# Designing a minibinder against a DUF7768 domain protein

How can a small protein cover an oily surface without stranding the polar groups around it? That was the problem posed by the DUF7768 domain-containing protein from Firmicutes bacterium HGW-Firmicutes-9, whose site mixed methionines, leucines and aromatic rings with charged side chains and exposed backbone.

Target sequence: MRKVIERIDAPLPQSVLMQRKLTSLFGDIDLPVRKVFVCSPYAGCVKENVHNARMYSRFVFLCGCMPITPHLMYPRFLEDKDPKERDAGIQMGLILLNFCNEIWVFGQRISNGMRREIAYAEARGILVRYFSDTCQEVIKRGRG

Starting 64-residue minibinder: MEKLEDLDIDEHVDVLIELKIYMKLAKKDPEAYKFLKKAFKKAMRYFIKRIREEEGGGKSAKNN

Predicted complex (target, then binder):
Amino acid sequence: MRKVIERIDAPLPQSVLMQRKLTSLFGDIDLPVRKVFVCSPYAGCVKENVHNARMYSRFVFLCGCMPITPHLMYPRFLEDKDPKERDAGIQMGLILLNFCNEIWVFGQRISNGMRREIAYAEARGILVRYFSDTCQEVIKRGRG
Amino acid sequence: MEKLEDLDIDEHVDVLIELKIYMKLAKKDPEAYKFLKKAFKKAMRYFIKRIREEEGGGKSAKNN
Repeated sequence: MRKVIERIDAPLPQSVLMQRKLTSLFGDIDLPVRKVFVCSPYAGCVKENVHNARMYSRFVFLCGCMPITPHLMYPRFLEDKDPKERDAGIQMGLILLNFCNEIWVFGQRISNGMRREIAYAEARGILVRYFSDTCQEVIKRGRG
Repeated sequence: MEKLEDLDIDEHVDVLIELKIYMKLAKKDPEAYKFLKKAFKKAMRYFIKRIREEEGGGKSAKNN
């Protein structure tokens, strides 16, 4: 088996083999059933906020859930300076949130963008949970 | 935030996998799917370019 695999890989350029592997990976990924939207700051201290968002995403993964973190993805190909692209990113993020089971809100500061995400989740009955910036769950008082 | 064109190979793999996951989630939303598919194709083009640069001579030059 290993020799057959190595022989199959040898005749093609590495770029072609990697492209084929990535294109097919979707069917081979065992995706967690529970999807969690990661809600945390991006604008402002972007480098620190990106670092923290990666930590939050890893925390969600270690909890056995699929992290959905558009503010780590969309800025890679959208221009924040362009108002239309910024709005498109926000709208496409809310669409992904609609497919999540829960939204986890990290940190003490709640930006206007985060407020939009929280409000959207509440309106659709998507479970909102709050966490500190060290990934400790903060229980909001409510009789329910 | 580092742009698609500046990613190394490992970062490209992570981006492509995540975009595929987003496309799967948004499969029934045509506008979101089209948006994400466009992003995936762009990321794939940069990834293939990076792989070819490494196959063609090792260290890639910074492109401007």

All structures and outcomes here were computed, and none came from an assay. A script chose the substitutions, making each variant from the best design so far, called the template.

Variant 1. Binder Leu36 to Trp and Phe47 to Asp altered the second helix, where the leucine had touched target Tyr74, and the phenylalanine target Met18 and Leu22. With these built in, the target was predicted to find the binder a far looser partner. No reliable complex emerged, perhaps because of crowding at position 36 or a charge facing oily residues.

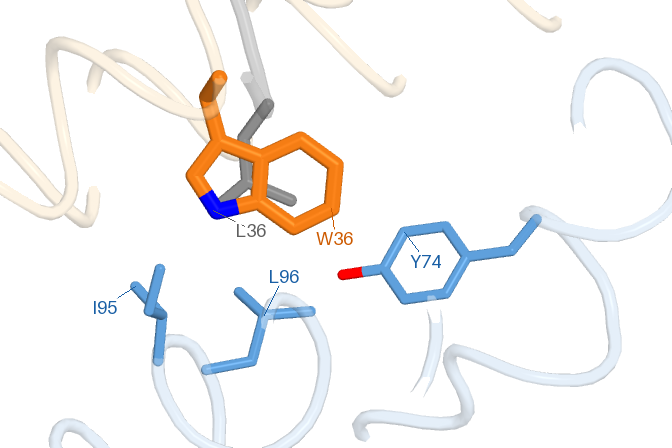
Binder Leu36 to Trp, with the old side chain gray, the new one orange, and target Tyr74, Ile95 and Leu96 blue. In every panel, a dashed line is a polar contact in that particular model; only those that persist from model to model count as bonds in the text.

Variant 2. In the same helix, Glu31 to Pro replaced a residue resting on target Met92, and Glu55 to Asp shortened one hydrogen-bonded to the backbone of target Ser15. Upon these substitutions, the modelled complex formed more readily, and the variant became the template. Neither new residue kept a steady contact. Binder Asp10 and Val13 gained target Met18, while Phe47 lost its hold on Met18 and Leu22. The contacts did not explain the gain, which may have been indirect.

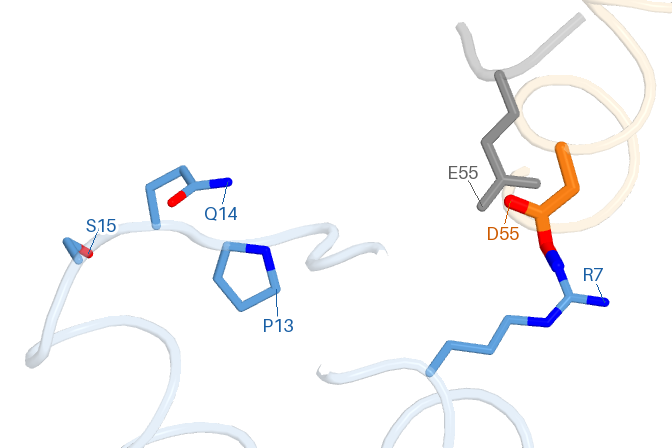
Binder Glu55 to Asp, near target Pro13, Gln14 and Ser15.

Variant 3. Glu2 to Asp, Leu19 to Phe and Ile51 to Arg came together. Glu2's backbone had bonded to target Arg76, Leu19 had touched target Met73, and Ile51 had no regular partner. Against the template, predicted binding was far weaker. Asp2 kept its bond, Phe19 added target Phe77, and Arg51 grazed target Leu22. Binder Val13 and Val15 lost contacts, suggesting a disturbed first helix.

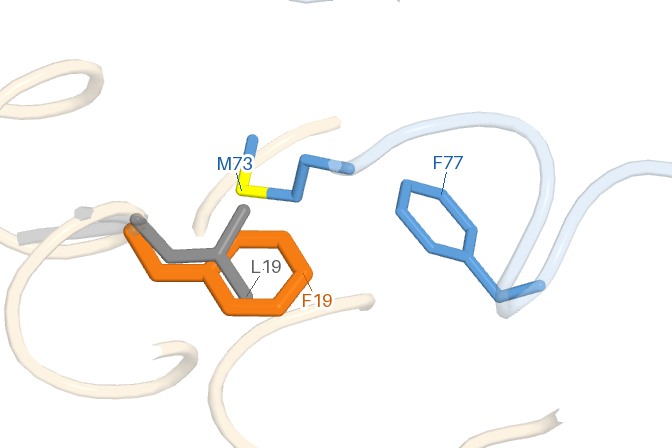
Binder Leu19 to Phe, beside target Met73 and Phe77.

Variant 4. The first helix received Ile17 to Leu, Ile21 to Lys and Tyr22 to Trp. Ile17 had touched target Lys21 and Leu25, and Ile21 target Ile29, Leu31 and Met66. Tyr22 had sat among target Ile68, Met73, Tyr74 and Leu96, bonding to Thr69's backbone. The target was predicted to find this binder a tighter partner, and it became the template. Leu17 added target Ser24, while binder Lys21 kept the isoleucine's neighbours, probably through its hydrocarbon stem. Trp22 gave up the hydrogen bond but extended its packing to target Thr69 and Pro70. Broader burial may have helped, though no substitution could be credited alone.

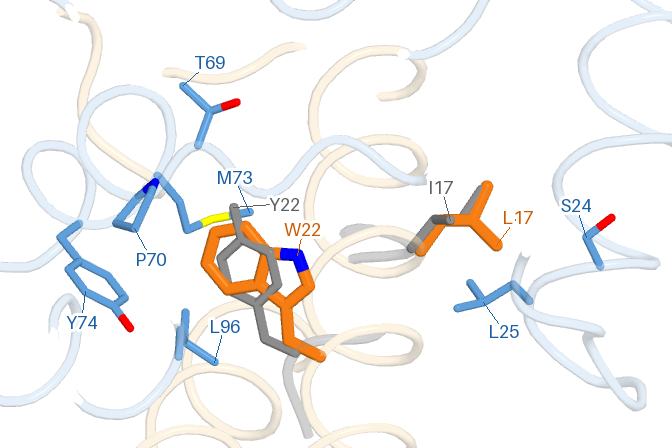
Binder Tyr22 to Trp and Ile17 to Leu, with target Ser24, Leu25, Pro70, Met73 and Tyr74.

Variant 5. Leu4 to Ala trimmed a residue in the N-terminal loop that lay against target Arg76 and Phe77. Leu36 to Tyr enlarged one that only brushed target Tyr74 and Leu96. The modelled complex formed far less readily and had no dependable arrangement. Lost packing in the loop or added bulk on the helix could have been responsible.

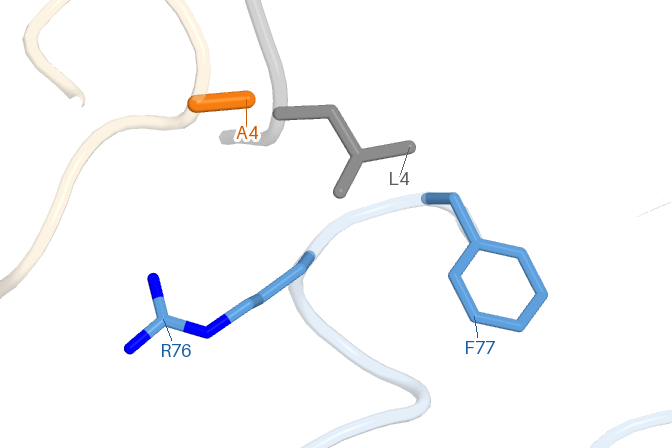
Binder Leu4 to Ala, overlaid on the template's pose beside target Arg76 and Phe77.

Variant 6. Leu17 to His changed a contact with target Lys21, Ser24 and Leu25, and Phe35 to Trp enlarged a ring among target Tyr74, Phe77, Leu78 and Met92. Compared with the template, the variant was predicted to bind more weakly. Trp35 kept the same neighbours, whereas His17 only skimmed target Leu25 and Ile29. Poorer packing by the more polar histidine was one plausible cause.

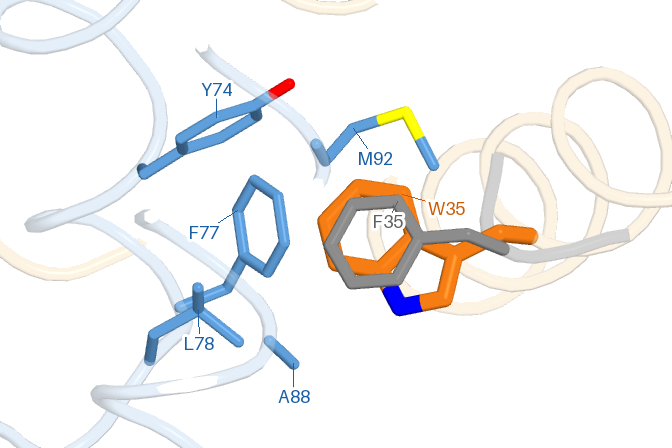
Binder Phe35 to Trp, among target Tyr74, Phe77, Leu78 and Met92.

Variant 7. This combined Met1 to Lys, Asp10 to Glu and Trp22 to Tyr. Met1 had nestled against target Val50, Leu72, Pro75 and Arg76, Asp10 had grazed target Met18 and Lys21, and Trp22 had covered the patch around target Met73. The target was expected to find this a far looser partner. No trustworthy placement emerged. Earlier templates had docked with Tyr22, which cast some suspicion on the new charged side chain in Met1's oily niche.

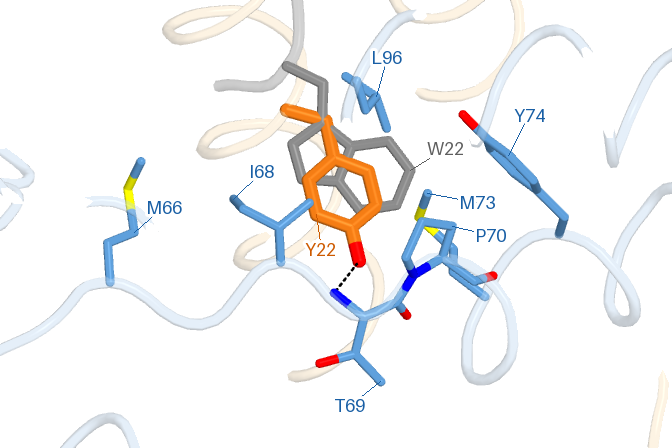
Binder Trp22 to Tyr, among target Ile68, Pro70, Met73, Tyr74 and Leu96.

Variant 8. Met1 to Arg, Leu17 to Ser and Glu18 to His replaced residues whose target contacts included Leu72, Leu25 and Met73, respectively. Upon these substitutions, the computed complex formed far less readily. Its geometry was uncertain, but exchanging two hydrophobic side chains for polar ones probably cost packing.

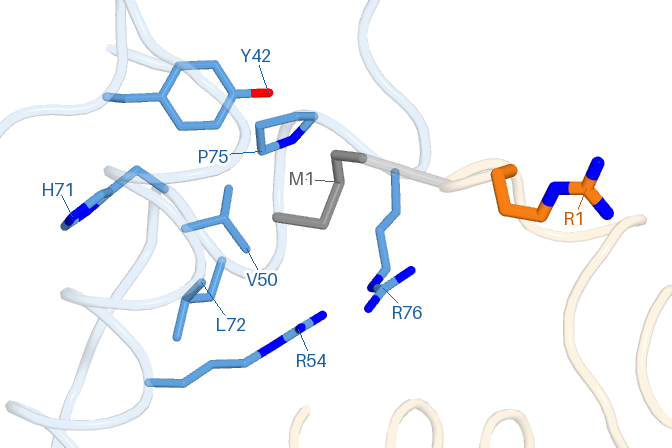
Binder Met1 to Arg, overlaid on the template's pose near target Val50, Leu72, Pro75 and Arg76.

Variant 9. Lys3 to Gln accompanied Asp10 to Ser. Lys3 had bonded to the backbone of target Pro75 and Leu78, leaned on Arg76 and formed a salt bridge with Glu79, while Asp10 had lightly touched target Met18 and Lys21. Versus the template, predicted binding was far weaker. Gln3 kept only the Pro75 bond, and Ser10 had no steady partner. The likeliest reason was that a neutral amide could not replace lysine's charged network.

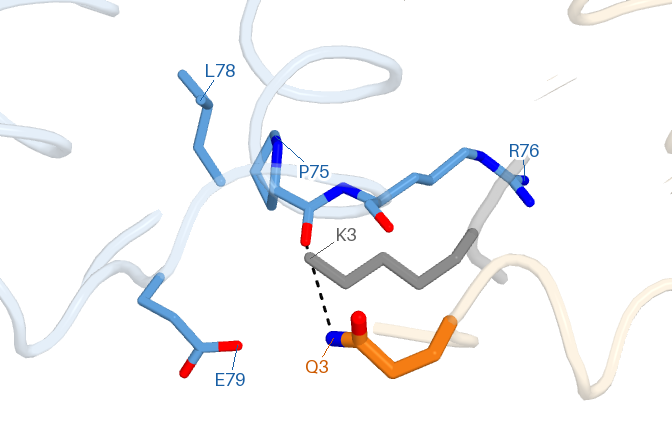
Binder Lys3 to Gln, beside target Pro75, Arg76, Leu78 and Glu79.

Variant 10. Lys3 to Ala shortened the side chain reaching target Glu79, and Leu16 to Phe enlarged one touching target Leu25. With both installed, the target was predicted to find the binder a much looser partner. It could not be placed reliably. Alanine's inability to make lysine's polar bonds offered one explanation, although the new ring may have contributed.

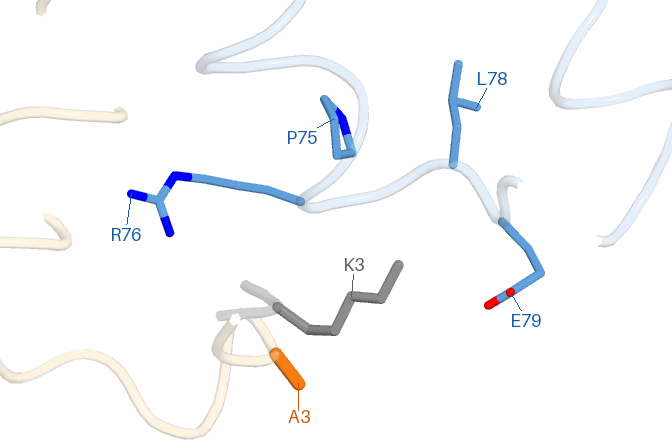
Binder Lys3 to Ala, overlaid on the template's pose near target Pro75, Leu78 and Glu79.

Variant 11. Leu4 to Lys, Asp29 to Glu and Phe35 to Leu were combined. Leu4 and Phe35 had both touched target Phe77, and Asp29, between the helices, had met target Phe99. The modelled complex formed far less readily, with no clear binding mode. Hydrophobic cover for Phe77 may have suffered from two directions.

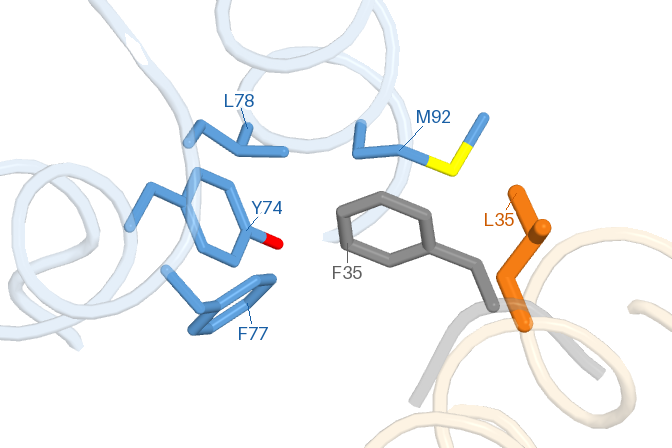
Binder Phe35 to Leu, overlaid on the template's pose among target Tyr74, Phe77, Leu78 and Met92.

Variant 12. The binder received Leu4 to Trp, Lys20 to Tyr and Leu25 to Ile. Leu4 had touched target Arg76 and Phe77, Lys20 had bonded to the backbone of target Ser24, Leu25 and Gly27, and binder Leu25 had met target Leu31 and Lys35. This variant was predicted to bind far more weakly than the template. No convincing complex appeared, possibly because the rings fitted poorly or lysine's bonds were lost.

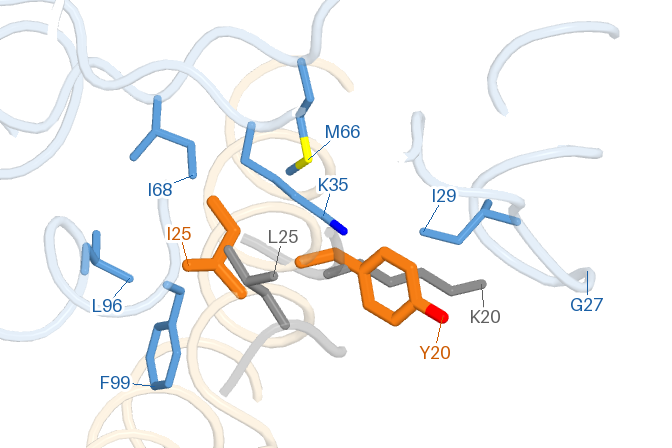
Binder Lys20 to Tyr and Leu25 to Ile, overlaid on the template's pose near target Gly27, Ile29, Lys35 and Ile68.

Variant 13. Lys3 to Gln, at the bridge to target Glu79, was paired with Glu18 to Arg, against target Met73. The target was expected to find this binder a far looser partner. Its placement was unresolved. The result fitted a need for Lys3, though the charge reversal could also have hurt.

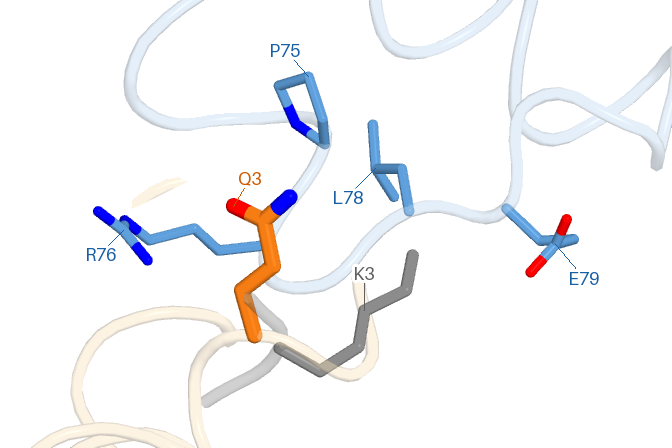
Binder Lys3 to Gln, overlaid on the template's pose beside target Pro75, Arg76 and Glu79.

Variant 14. Leu4 to Glu, Lys20 to Met and Ala26 to Trp altered contacts with the target's Phe77, its backbone around Gly27, and its Phe99, respectively. The computed complex formed far less readily and lacked a reliable structure. Each substitution was a plausible culprit: glutamate brought charge to an oily contact, methionine could not donate lysine's hydrogen bonds, and tryptophan needed more room.

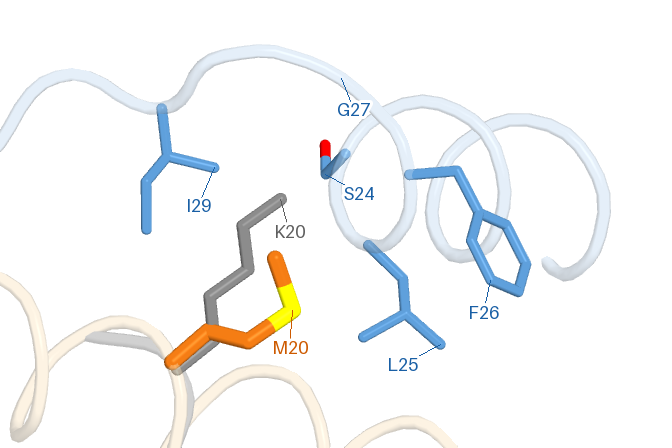
Binder Lys20 to Met, overlaid on the template's pose near target Ser24, Leu25 and Gly27.

Variant 15. Met1 to Thr, Ile9 to Ser and Leu17 to Thr replaced side chains lying on target patches around Leu72, Met18 and Leu25, respectively. Against the template, predicted binding was far weaker. Thr1 gained a hydrogen bond to target Tyr42 but lost Val50 and Leu72, Ser9 made no lasting contact, and Thr17 kept only target Leu25. The new bond apparently could not repay the lost packing.

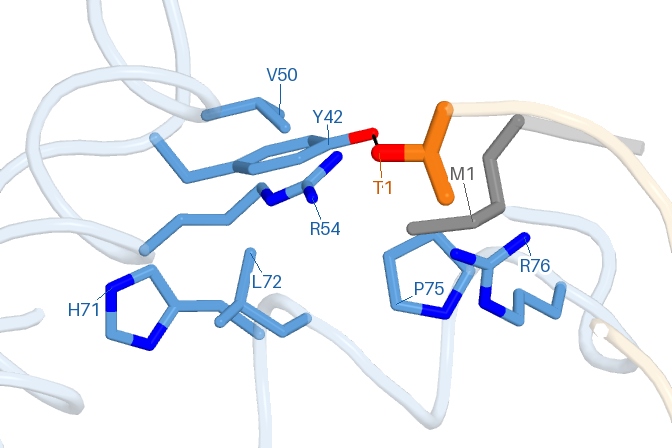
Binder Met1 to Thr, near target Tyr42, Val50, Leu72 and Pro75.

Variant 16. Lys3 to Glu and Asp14 to Ser changed the salt-bridge partners of target Glu79 and Lys21, while Ala32 to Val enlarged a residue against target Ile95. The target was predicted to find this a far looser partner. No credible docking emerged, and repulsion between binder Glu3 and target Glu79 may have compounded the loss of the bridges.

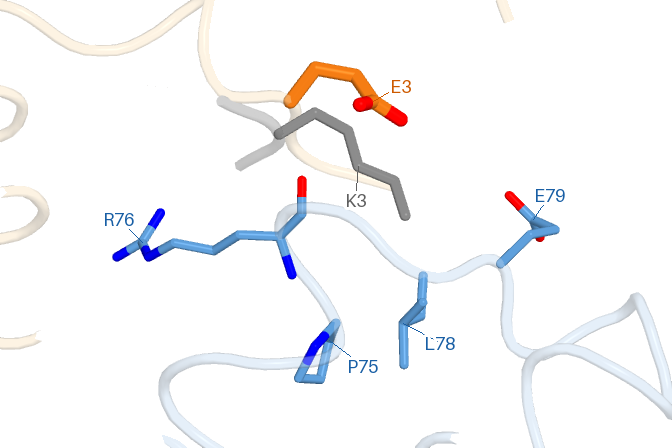
Binder Lys3 to Glu, overlaid on the template's pose beside target Arg76 and Glu79.

Variant 17. Asp14 to Ser came with Lys24 to Phe and Asp29 to Met. Asp14 had paired with target Lys21, Lys24 had bonded to target Ile29's backbone and touched Leu31, and Asp29 had met target Phe99. The modelled complex formed far less readily. The binder shifted, with Ser14 disengaged and Phe24 only grazing Ile29, although Met29 added target Ile95. The lost polar links had probably helped align the first helix.

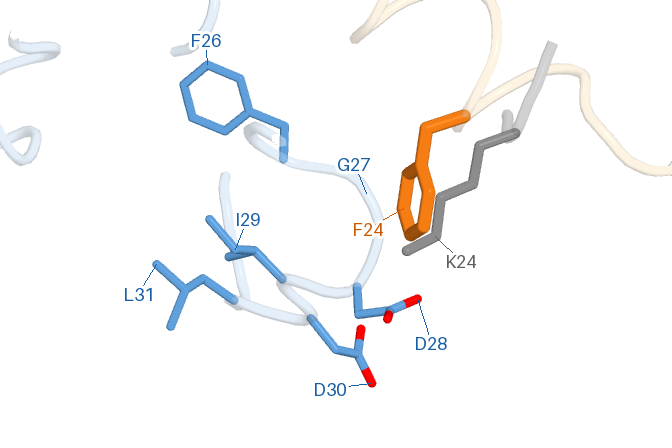
Binder Lys24 to Phe, beside target Ile29, Asp30 and Leu31.

The best design overall was variant 4, predicted to bind far better than the start, with a confidently modelled interface. It carried Ile17 to Leu, Ile21 to Lys, Tyr22 to Trp, Glu31 to Pro and Glu55 to Asp.

Final sequence: MEKLEDLDIDEHVDVLLELKKWMKLAKKDPPAYKFLKKAFKKAMRYFIKRIREEDGGGKSAKNN

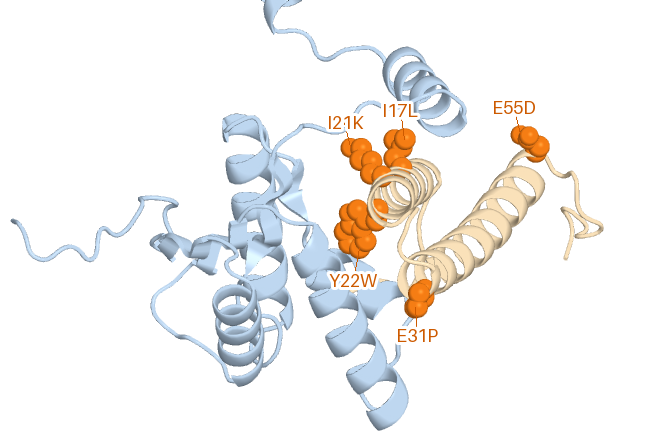
The final complex, with the target pale blue, the binder pale orange, and side chains that differ from the start as orange spheres.

What did this target want? Because substitutions always came in groups, preferences at single positions remained inferences. In the binder's N-terminal loop, the predictions favored hydrophobic Met1 and Leu4 around target Arg76, with positive Lys3 reaching Glu79 and the nearby backbone. On the helices they favored a large aromatic at position 22 by target Met73 and Tyr74, leucine at 17 against target Leu25, and phenylalanine at 35 by target Phe77.

Around that oily core, the predictions favored an acid at binder position 14 for target Lys21, and lysines at 20 and 24 for exposed target backbone. They disfavored designs that replaced Lys3, made positions 1, 4 or 17 polar, or traded those backbone-binding lysines for hydrophobic bulk.